A nanobody against a copper amine oxidase-like N-terminal domain

A surface that mixes hydrocarbon with charge poses a double problem for a binder, which must cover the nonpolar groups without stripping water from charges it cannot pair. The site considered here, on a copper amine oxidase-like N-terminal domain-containing protein from Bacillota, set isoleucines and a tyrosine among acidic loops and arginines.

Target sequence: MKNTINLMKEVVKNRYSIEELEELRKISDELKEQNEDIIVIPVENISTNKDIKFDTPPVIKEGRTLIPVRALTQGFGAEVEWKSEEKKVTITKGDKEIVLYLDNKTATVNGEKVELEVPSTAYNNRTYVPLRFIIENLGLKIDYDEDTGLIEIDDEDDKDIDNKDNDDDVDNVEDIKEDDSQE

Starting nanobody sequence: QVQLVESGGGLVQAGGSLRLSCAASRRIFEYSPMAWFRQAPGKEREFVAKIIPVPGTTTYGDSVKGRFTISRDNAEYLVYLQMDSLKPEDTAVYYCAADRAAIYDNPGESDYYWGQGTQVTVSS

Predicted structure:
Amino acid sequence: MKNTINLMKEVVKNRYSIEELEELRKISDELKEQNEDIIVIPVENISTNKDIKFDTPPVIKEGRTLIPVRALTQGFGAEVEWKSEEKKVTITKGDKEIVLYLDNKTATVNGEKVELEVPSTAYNNRTYVPLRFIIENLGLKIDYDEDTGLIEIDDEDDKDIDNKDNDDDVDNVEDIKEDDSQE
Amino acid sequence: QVQLVESGGGLVQAGGSLRLSCAASRRIFEYSPMAWFRQAPGKEREFVAKIIPVPGTTTYGDSVKGRFTISRDNAEYLVYLQMDSLKPEDTAVYYCAADRAAIYDNPGESDYYWGQGTQVTVSS
């Protein structure tokens, strides 16, 4: 079970070339050096059901995951427009319109104001947005494994997929076997 | 599966001190804001203190500011609540909590994982 999830992280990592991974490592080091208030998440921790690759790693700031907005939202079929004069990002998909302002907690969803818990922020010349906000507003699903740190994001509603692993019934028994693990 | 385990509760005289500990898994400890809440009988649960793993920023409830200190032990994956100058009004069950809204479950679910709680009783 944990071994299956670790294999999934290796599959994600193998989507990147050695050169891309080296560049991501350098960017990670620079982000940590320049920003004392963030944690950098390895790109192999983000798995999607789309062919998405990040050229800058996600981060955690103030306990919230921020993710590069363009790669994620375009991978799920959204269009992204940046207007530098207003520091404004507009994301559209179908009838949904999301407007974000850099370094500002104010956003709109179809014209209605909402307040973010953490503002959209720029790192490495990319706009980062709160992951939860994007999940909520683009109809995406998220699943997170605390033991491995794997974050799975997809747009499929009702998939009967092997990656549920079918381990669930055994693990809900009160008698804990600790081989963990077993997984 | 997330488990938070509090310890260190007990009976103490007013004016005394007590230190609570909360153990969390490594990944929760490394990534999640951790907090203490308390609940006295017949009262609503009250925020006590919070610490963010990076950069370690702390926040305190008004009723405990200046008397309580939240801190982290990175080697043991523990969050502490040092309680000084205790008053009978501090008597409560104290709960460790981990903020799960950042990277965990689907939007709209509870924002915290909760421990089982540890009793603190401050006598006159």

All structures and changes in binding described here were predicted by computer, and none was measured in the laboratory.

In the starting model, the binder's CDR1 loop lay against target I39, I60 and the stretch from E146 to G149, while CDR2 met target D37, I39 and E62. CDR3 spanned target G63, I135 and Y144, and its D99 and D111 formed salt bridges with target R64 and R132, respectively. Each trial changed the best design so far.

The first trial was A101->L + Y113->D, in CDR3. Binder A101 had rested on target R64, and binder Y113 had hydrogen-bonded to target E146. In predicted binding, the advantage went to the starting design, which was kept. The variant could not be placed reliably on the target. Putting a carboxylate near E146 may have caused repulsion, but the two changes were not separated.

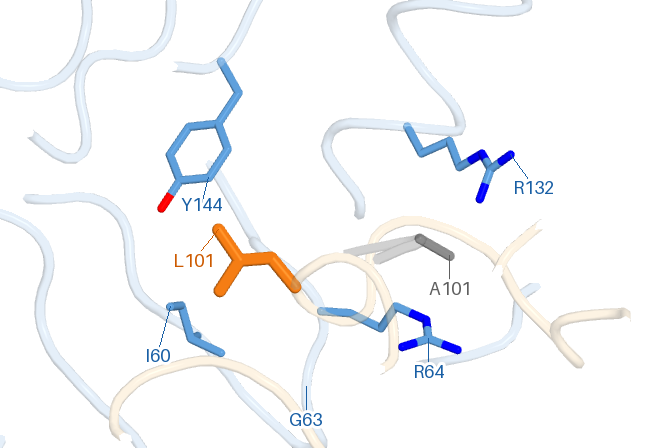
A101->L, with the variant laid onto the earlier pose, showing the old side chain in gray, the new one in orange, and target I60, G63, R64, R132 and Y144 in blue. In every panel, a dashed line is a polar contact in that particular model; the discussion ignores those that don't recur across predictions.

Next, P107->Y replaced a CDR3 proline that lay against target I135 and E136, on a helix. With this change the complex was expected to be about as stable as before, and proline stayed. The variant's pose was too uncertain to show what the tyrosine touched.

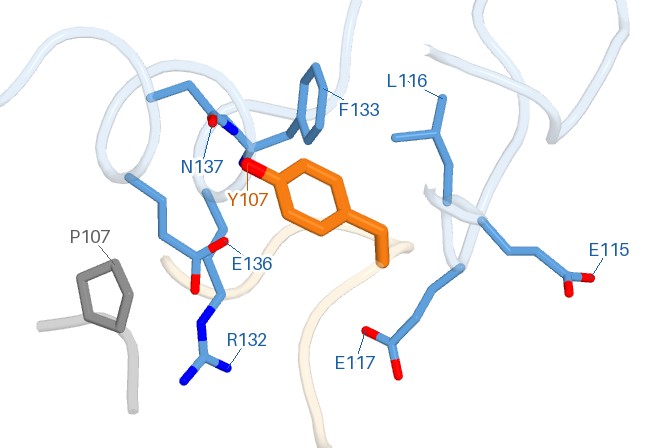
P107->Y, laid onto the earlier pose, near target E117, R132, F133 and E136.

In I52->L + A101->K, the original CDR2 isoleucine had touched target E62, and the alanine target R64. The predicted outcome was a more stable complex, and both changes were carried forward. Leucine kept the E62 contact. Lysine lay along R64 and formed a salt bridge with target E117, although it also approached the like charges of target R64 and R132. Binder P53 and Y104 gained packing on target I39 and I135, respectively. The ion pair or the added packing may have helped, but neither change could be credited alone.

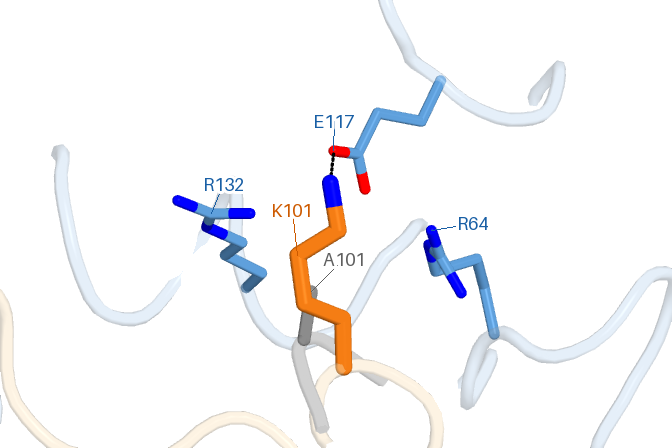
A101->K among target R64, E117 and R132.

R27->M altered a CDR1 arginine that had packed along target E146 to G149, hydrogen-bonded to the backbone of target D147 and sat near target K9. The variant's computed affinity rose above that of the best design so far, and it was adopted. Methionine lay against target Y144. Relief of repulsion from K9 and a nonpolar contact with the ring plausibly outweighed the lost hydrogen bond.

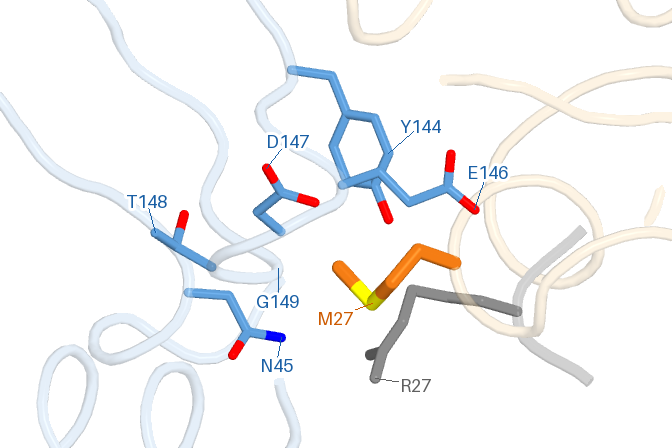
R27->M beside target Y144 and E146 to G149.

A102->G removed the methyl group from a CDR3 residue that touched target G63 and hydrogen-bonded through its backbone to target T65. If tested, this variant would be expected to fall far behind the best design so far, so alanine stayed. No dependable pose emerged. Glycine offers less packing and frees the backbone, which probably made this segment costlier to hold against the target strand.

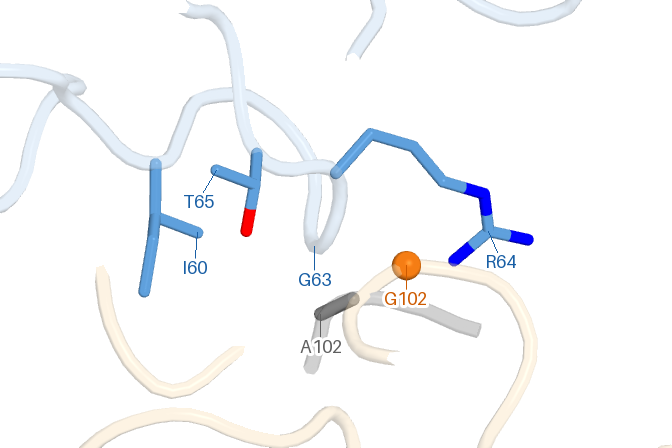
A102->G with target I60, G63, R64 and T65.

The sixth trial combined Y31->W + I103->L + D105->V. In CDR1, Y31 had contacted target I39 and I60 and hydrogen-bonded to target N45. In CDR3, I103 had touched target Y144 and I151 and paired with the Y144 backbone, while D105 had formed a salt bridge with target R132. The binder bearing these changes outperformed the best design so far in the prediction and replaced it. In a shifted pose, tryptophan spread across target I41, I60, Y144 and G149, leucine lay on Y144, and valine only grazed R132. Binder Y113 regained its hydrogen bond to target E146. The broad indole may have repaid the lost polar contacts, though its share was not isolated.

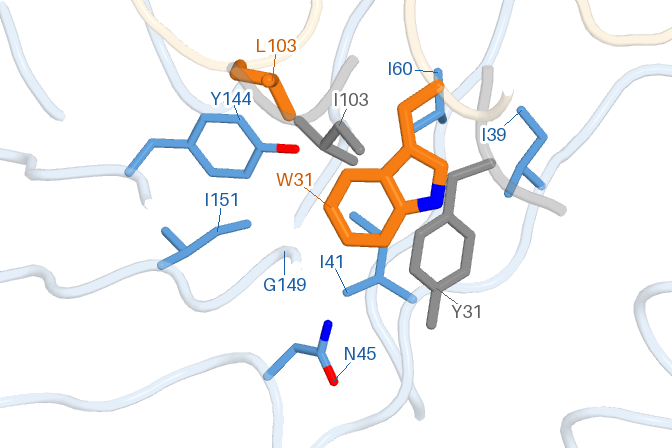
Y31->W + I103->L with target I39, I41, N45, I60, Y144, G149 and I151.

L52->M changed a CDR2 leucine that by now only brushed target E62. Against the best design so far, predicted binding was a tie, and leucine was retained. Methionine packed more fully on E62, but the salt bridge from binder D99 to target R64 and the backbone pairing of binder A102 with target T65 were lost. The gains and losses may have cancelled.

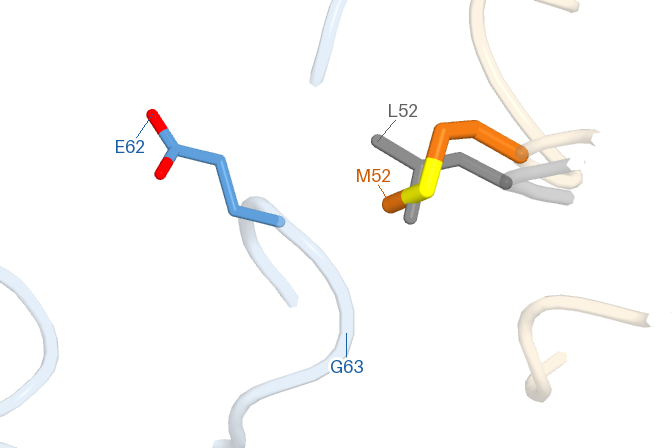
L52->M beside target E62 and G63.

Y112->F took the hydroxyl from a CDR3 tyrosine with no lasting target contact. Assuming this change, the modelled complex was about as stable as before, and tyrosine stayed. Phenylalanine found no steady partner either, although binder K101 recovered its salt bridge with target E117. The hydroxyl appeared to matter little.

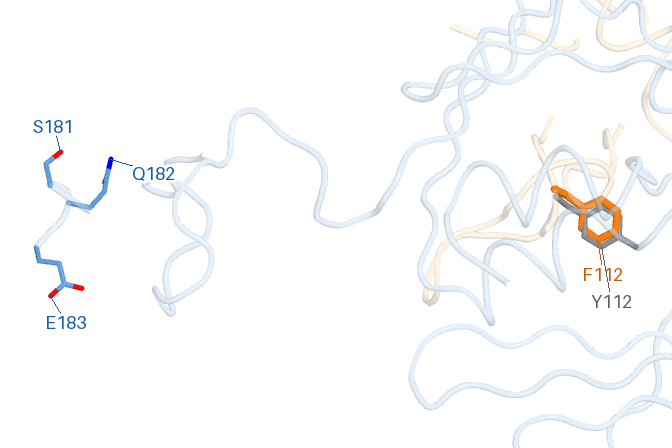
Y112->F with target S181, Q182 and E183.

The ninth trial was V54->F + L103->M + S110->M. Binder V54, in CDR2, had sat against target D37, I38 and I39, binder L103 against target Y144, and binder S110, in CDR3, against nothing consistently. The combination was predicted to destabilize the complex greatly and was dropped. Without a trustworthy pose, contacts could not explain the loss, though a phenyl ring may have been too bulky for the valine's place.

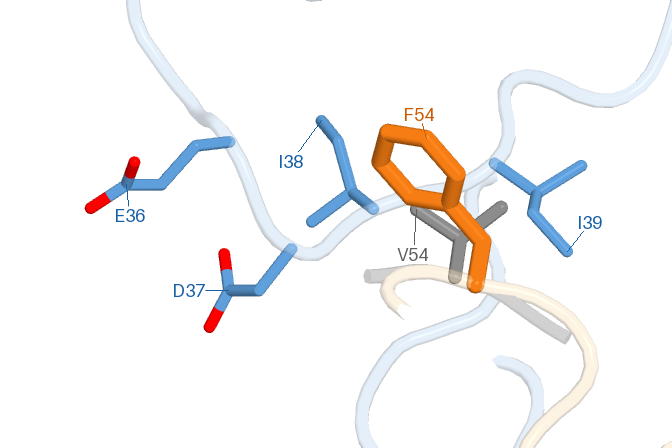
V54->F beside target E36, D37, I38 and I39.

D99->Y + K101->N replaced two CDR3 charges near target R64, where the aspartate had formed a salt bridge and the lysine had packed. The variant's predicted affinity fell far below that of the best design so far, and it was set aside. As the pose moved, tyrosine touched target G63 and hydrogen-bonded to R64, asparagine hydrogen-bonded to target R132, and binder A102 lost its backbone pairing with target T65. Neutral hydrogen bonds may have been poor substitutes for the ion pair and that backbone link.

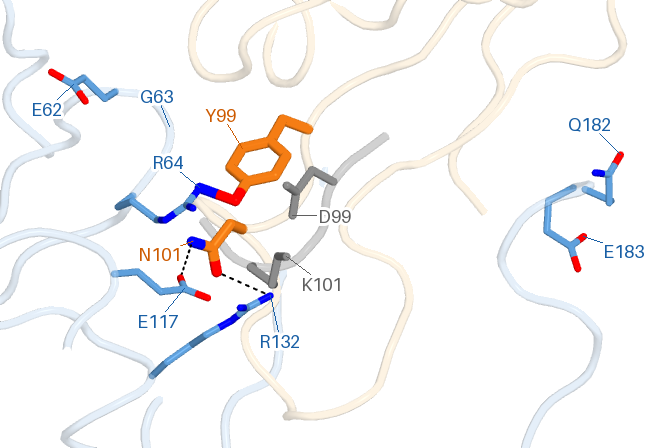
D99->Y + K101->N with target G63, R64, E117 and R132.

Y112->E put an acid in place of the CDR3 tyrosine that lacked a steady partner. In a test it would be expected to trail the best design so far, and it was not kept. Glutamate made no lasting contact, yet the pose shifted. Binder D111 gained a salt bridge with target R132, while binder V2 left target E146 and binder A102 lost its backbone pairing with target T65. Since phenylalanine had been tolerated, the ring may have supported the loop's own shape.

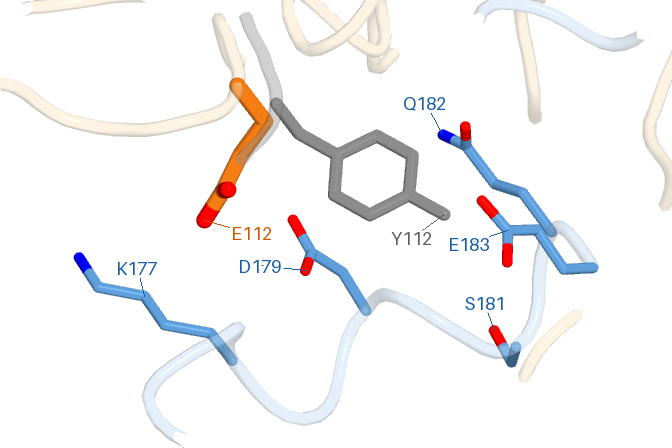
Y112->E with target K177, D179 and S181 to E183.

In M27->S + W31->F + G108->W, the methionine had lain along target E146 to G149, the tryptophan had covered target I41, I60, Y144 and G149, and the CDR3 glycine had made no stable contact. This binder was predicted to underperform the best design so far and was discarded. In an altered pose, serine hydrogen-bonded to Y144, phenylalanine reached only target I39 and I60, and the new tryptophan found no steady partner. Reduced coverage by CDR1 was a plausible cause, although replacing glycine could also have strained CDR3.

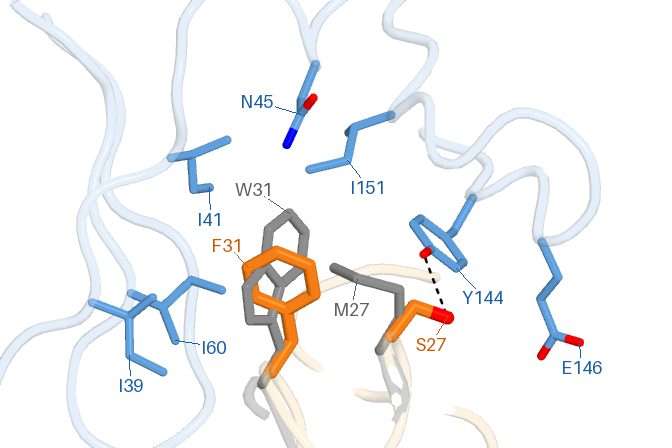
M27->S + W31->F with target I39, I41, I60, Y144 and E146.

K101->L exchanged the lysine that lay against target R64, close to its positive charge. In predicted binding, the advantage went to the variant by a wide margin, and it became the best design so far. The pose shifted, with leucine settling among target I60, G63 and Y144 and its backbone hydrogen-bonding to target T65. Binder A102 gave up its backbone bonds to target G63 and T65 and packed on target R64 and R132, while binder L103 reached T65. Leucine probably removed repulsion and filled a nonpolar recess unsuited to a charge. Its presence in the unsuccessful first trial suggested that Y113->D, or the different surrounding residues, had accounted for that result.

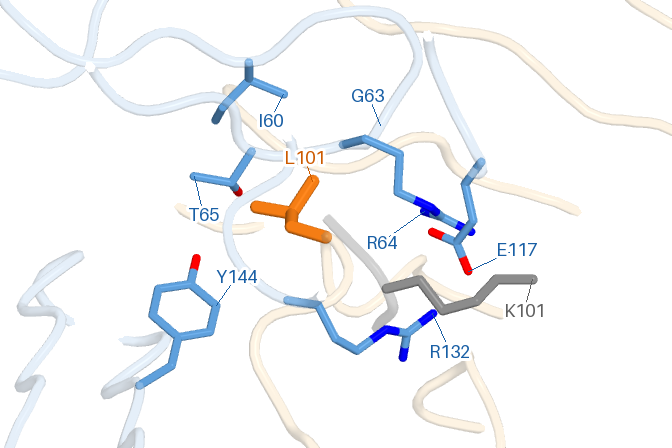
K101->L with target I60, G63, R64, T65 and Y144.

V105->I enlarged a CDR3 valine that now packed against target R132, I135, E136 and I142. With isoleucine, the complex was computed to be about equally stable, and valine stayed. The new side chain kept those contacts except R132, so the extra carbon apparently added little.

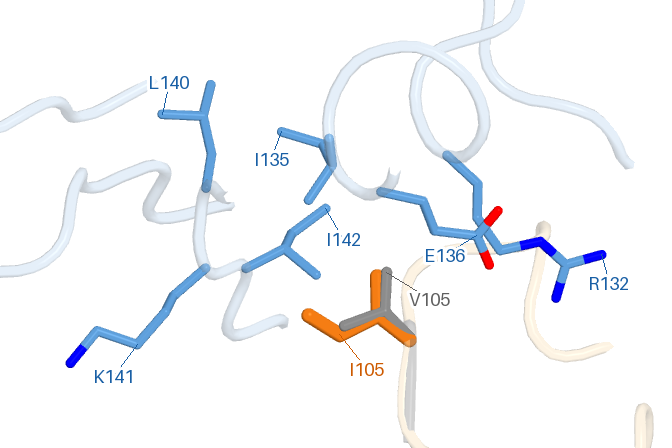
V105->I beside target R132, I135, E136 and I142.

R100->K + L103->E + D111->L fell within CDR3. The arginine had skimmed target Y144, the leucine had nestled among target T65, I142, Y144 and I151, and the aspartate had paired with target R132. The predicted outcome was a strongly destabilized complex, and the changes were rejected. In the shifted pose, lysine only grazed target R64 and R132, glutamate scarcely met I142 and Y144, and the new leucine had no lasting contact. The backbone bond from binder L101 to target T65 also disappeared. A charge on a nonpolar patch and the loss of a salt bridge could each have contributed.

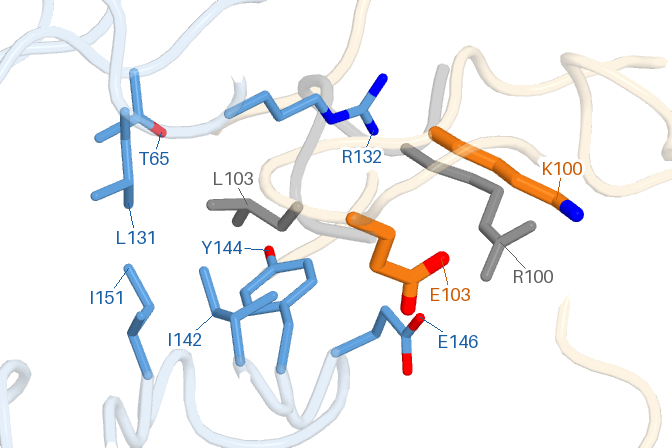
R100->K + L103->E with target T65, R132, I142, Y144 and I151.

D99->F + L101->I replaced the aspartate paired with target R64 and the leucine lying among target I60, G63 and Y144. The variant's modelled affinity was far lower than that of the best design so far, which was retained. Phenylalanine packed on G63 and R64, and isoleucine kept the leucine's contacts, but the pose moved, taking binder A102 off target R64 and R132 and binder L103 off target T65. Both trials that removed D99 fared badly, which pointed to its salt bridge, although neither changed it alone.

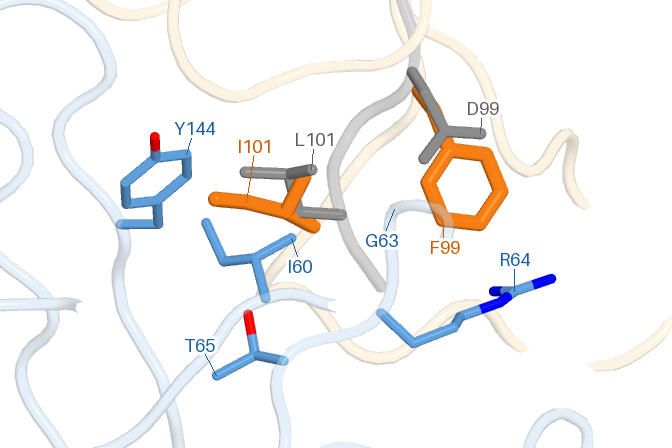
D99->F + L101->I with target I60, G63, R64, T65 and Y144.

The best design overall came from the thirteenth trial. It carried R27->M + Y31->W + I52->L + A101->L + I103->L + D105->V and was predicted to bind far better than the starting nanobody, through a confidently modelled interface.

Final sequence: QVQLVESGGGLVQAGGSLRLSCAASRMIFEWSPMAWFRQAPGKEREFVAKILPVPGTTTYGDSVKGRFTISRDNAEYLVYLQMDSLKPEDTAVYYCAADRLALYVNPGESDYYWGQGTQVTVSS

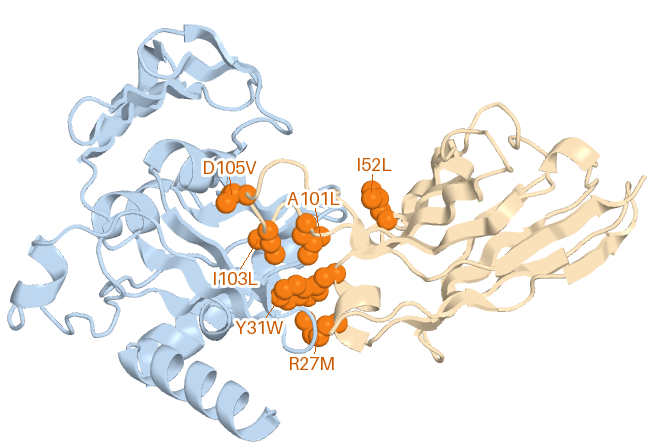
The whole final complex, with the target in pale blue, the binder in pale orange and the side chains that differ from the start as orange spheres.

Taken together, the predictions favored a nonpolar core flanked by paired charges. On the binder, the clearest preference was for leucine at 101, against target I60, G63 and Y144, and methionine was preferred to arginine at 27. Tryptophan at 31, leucine at 103 and valine at 105, favored as a group, extended the cover over target I41, I135, I142 and I151. Around them, binder D99 and D111 paired with target R64 and R132, binder Y113 hydrogen-bonded to target E146, and the compact binder V54 rested on target D37 and I39. The predictions argued directly against glycine at binder position 102 and glutamate in place of the ring at 112. Less directly, through combined changes, they argued against removing those aspartates, placing acids at 103 or 113, adding bulk at 54, or shrinking the side chains at 27 and 31.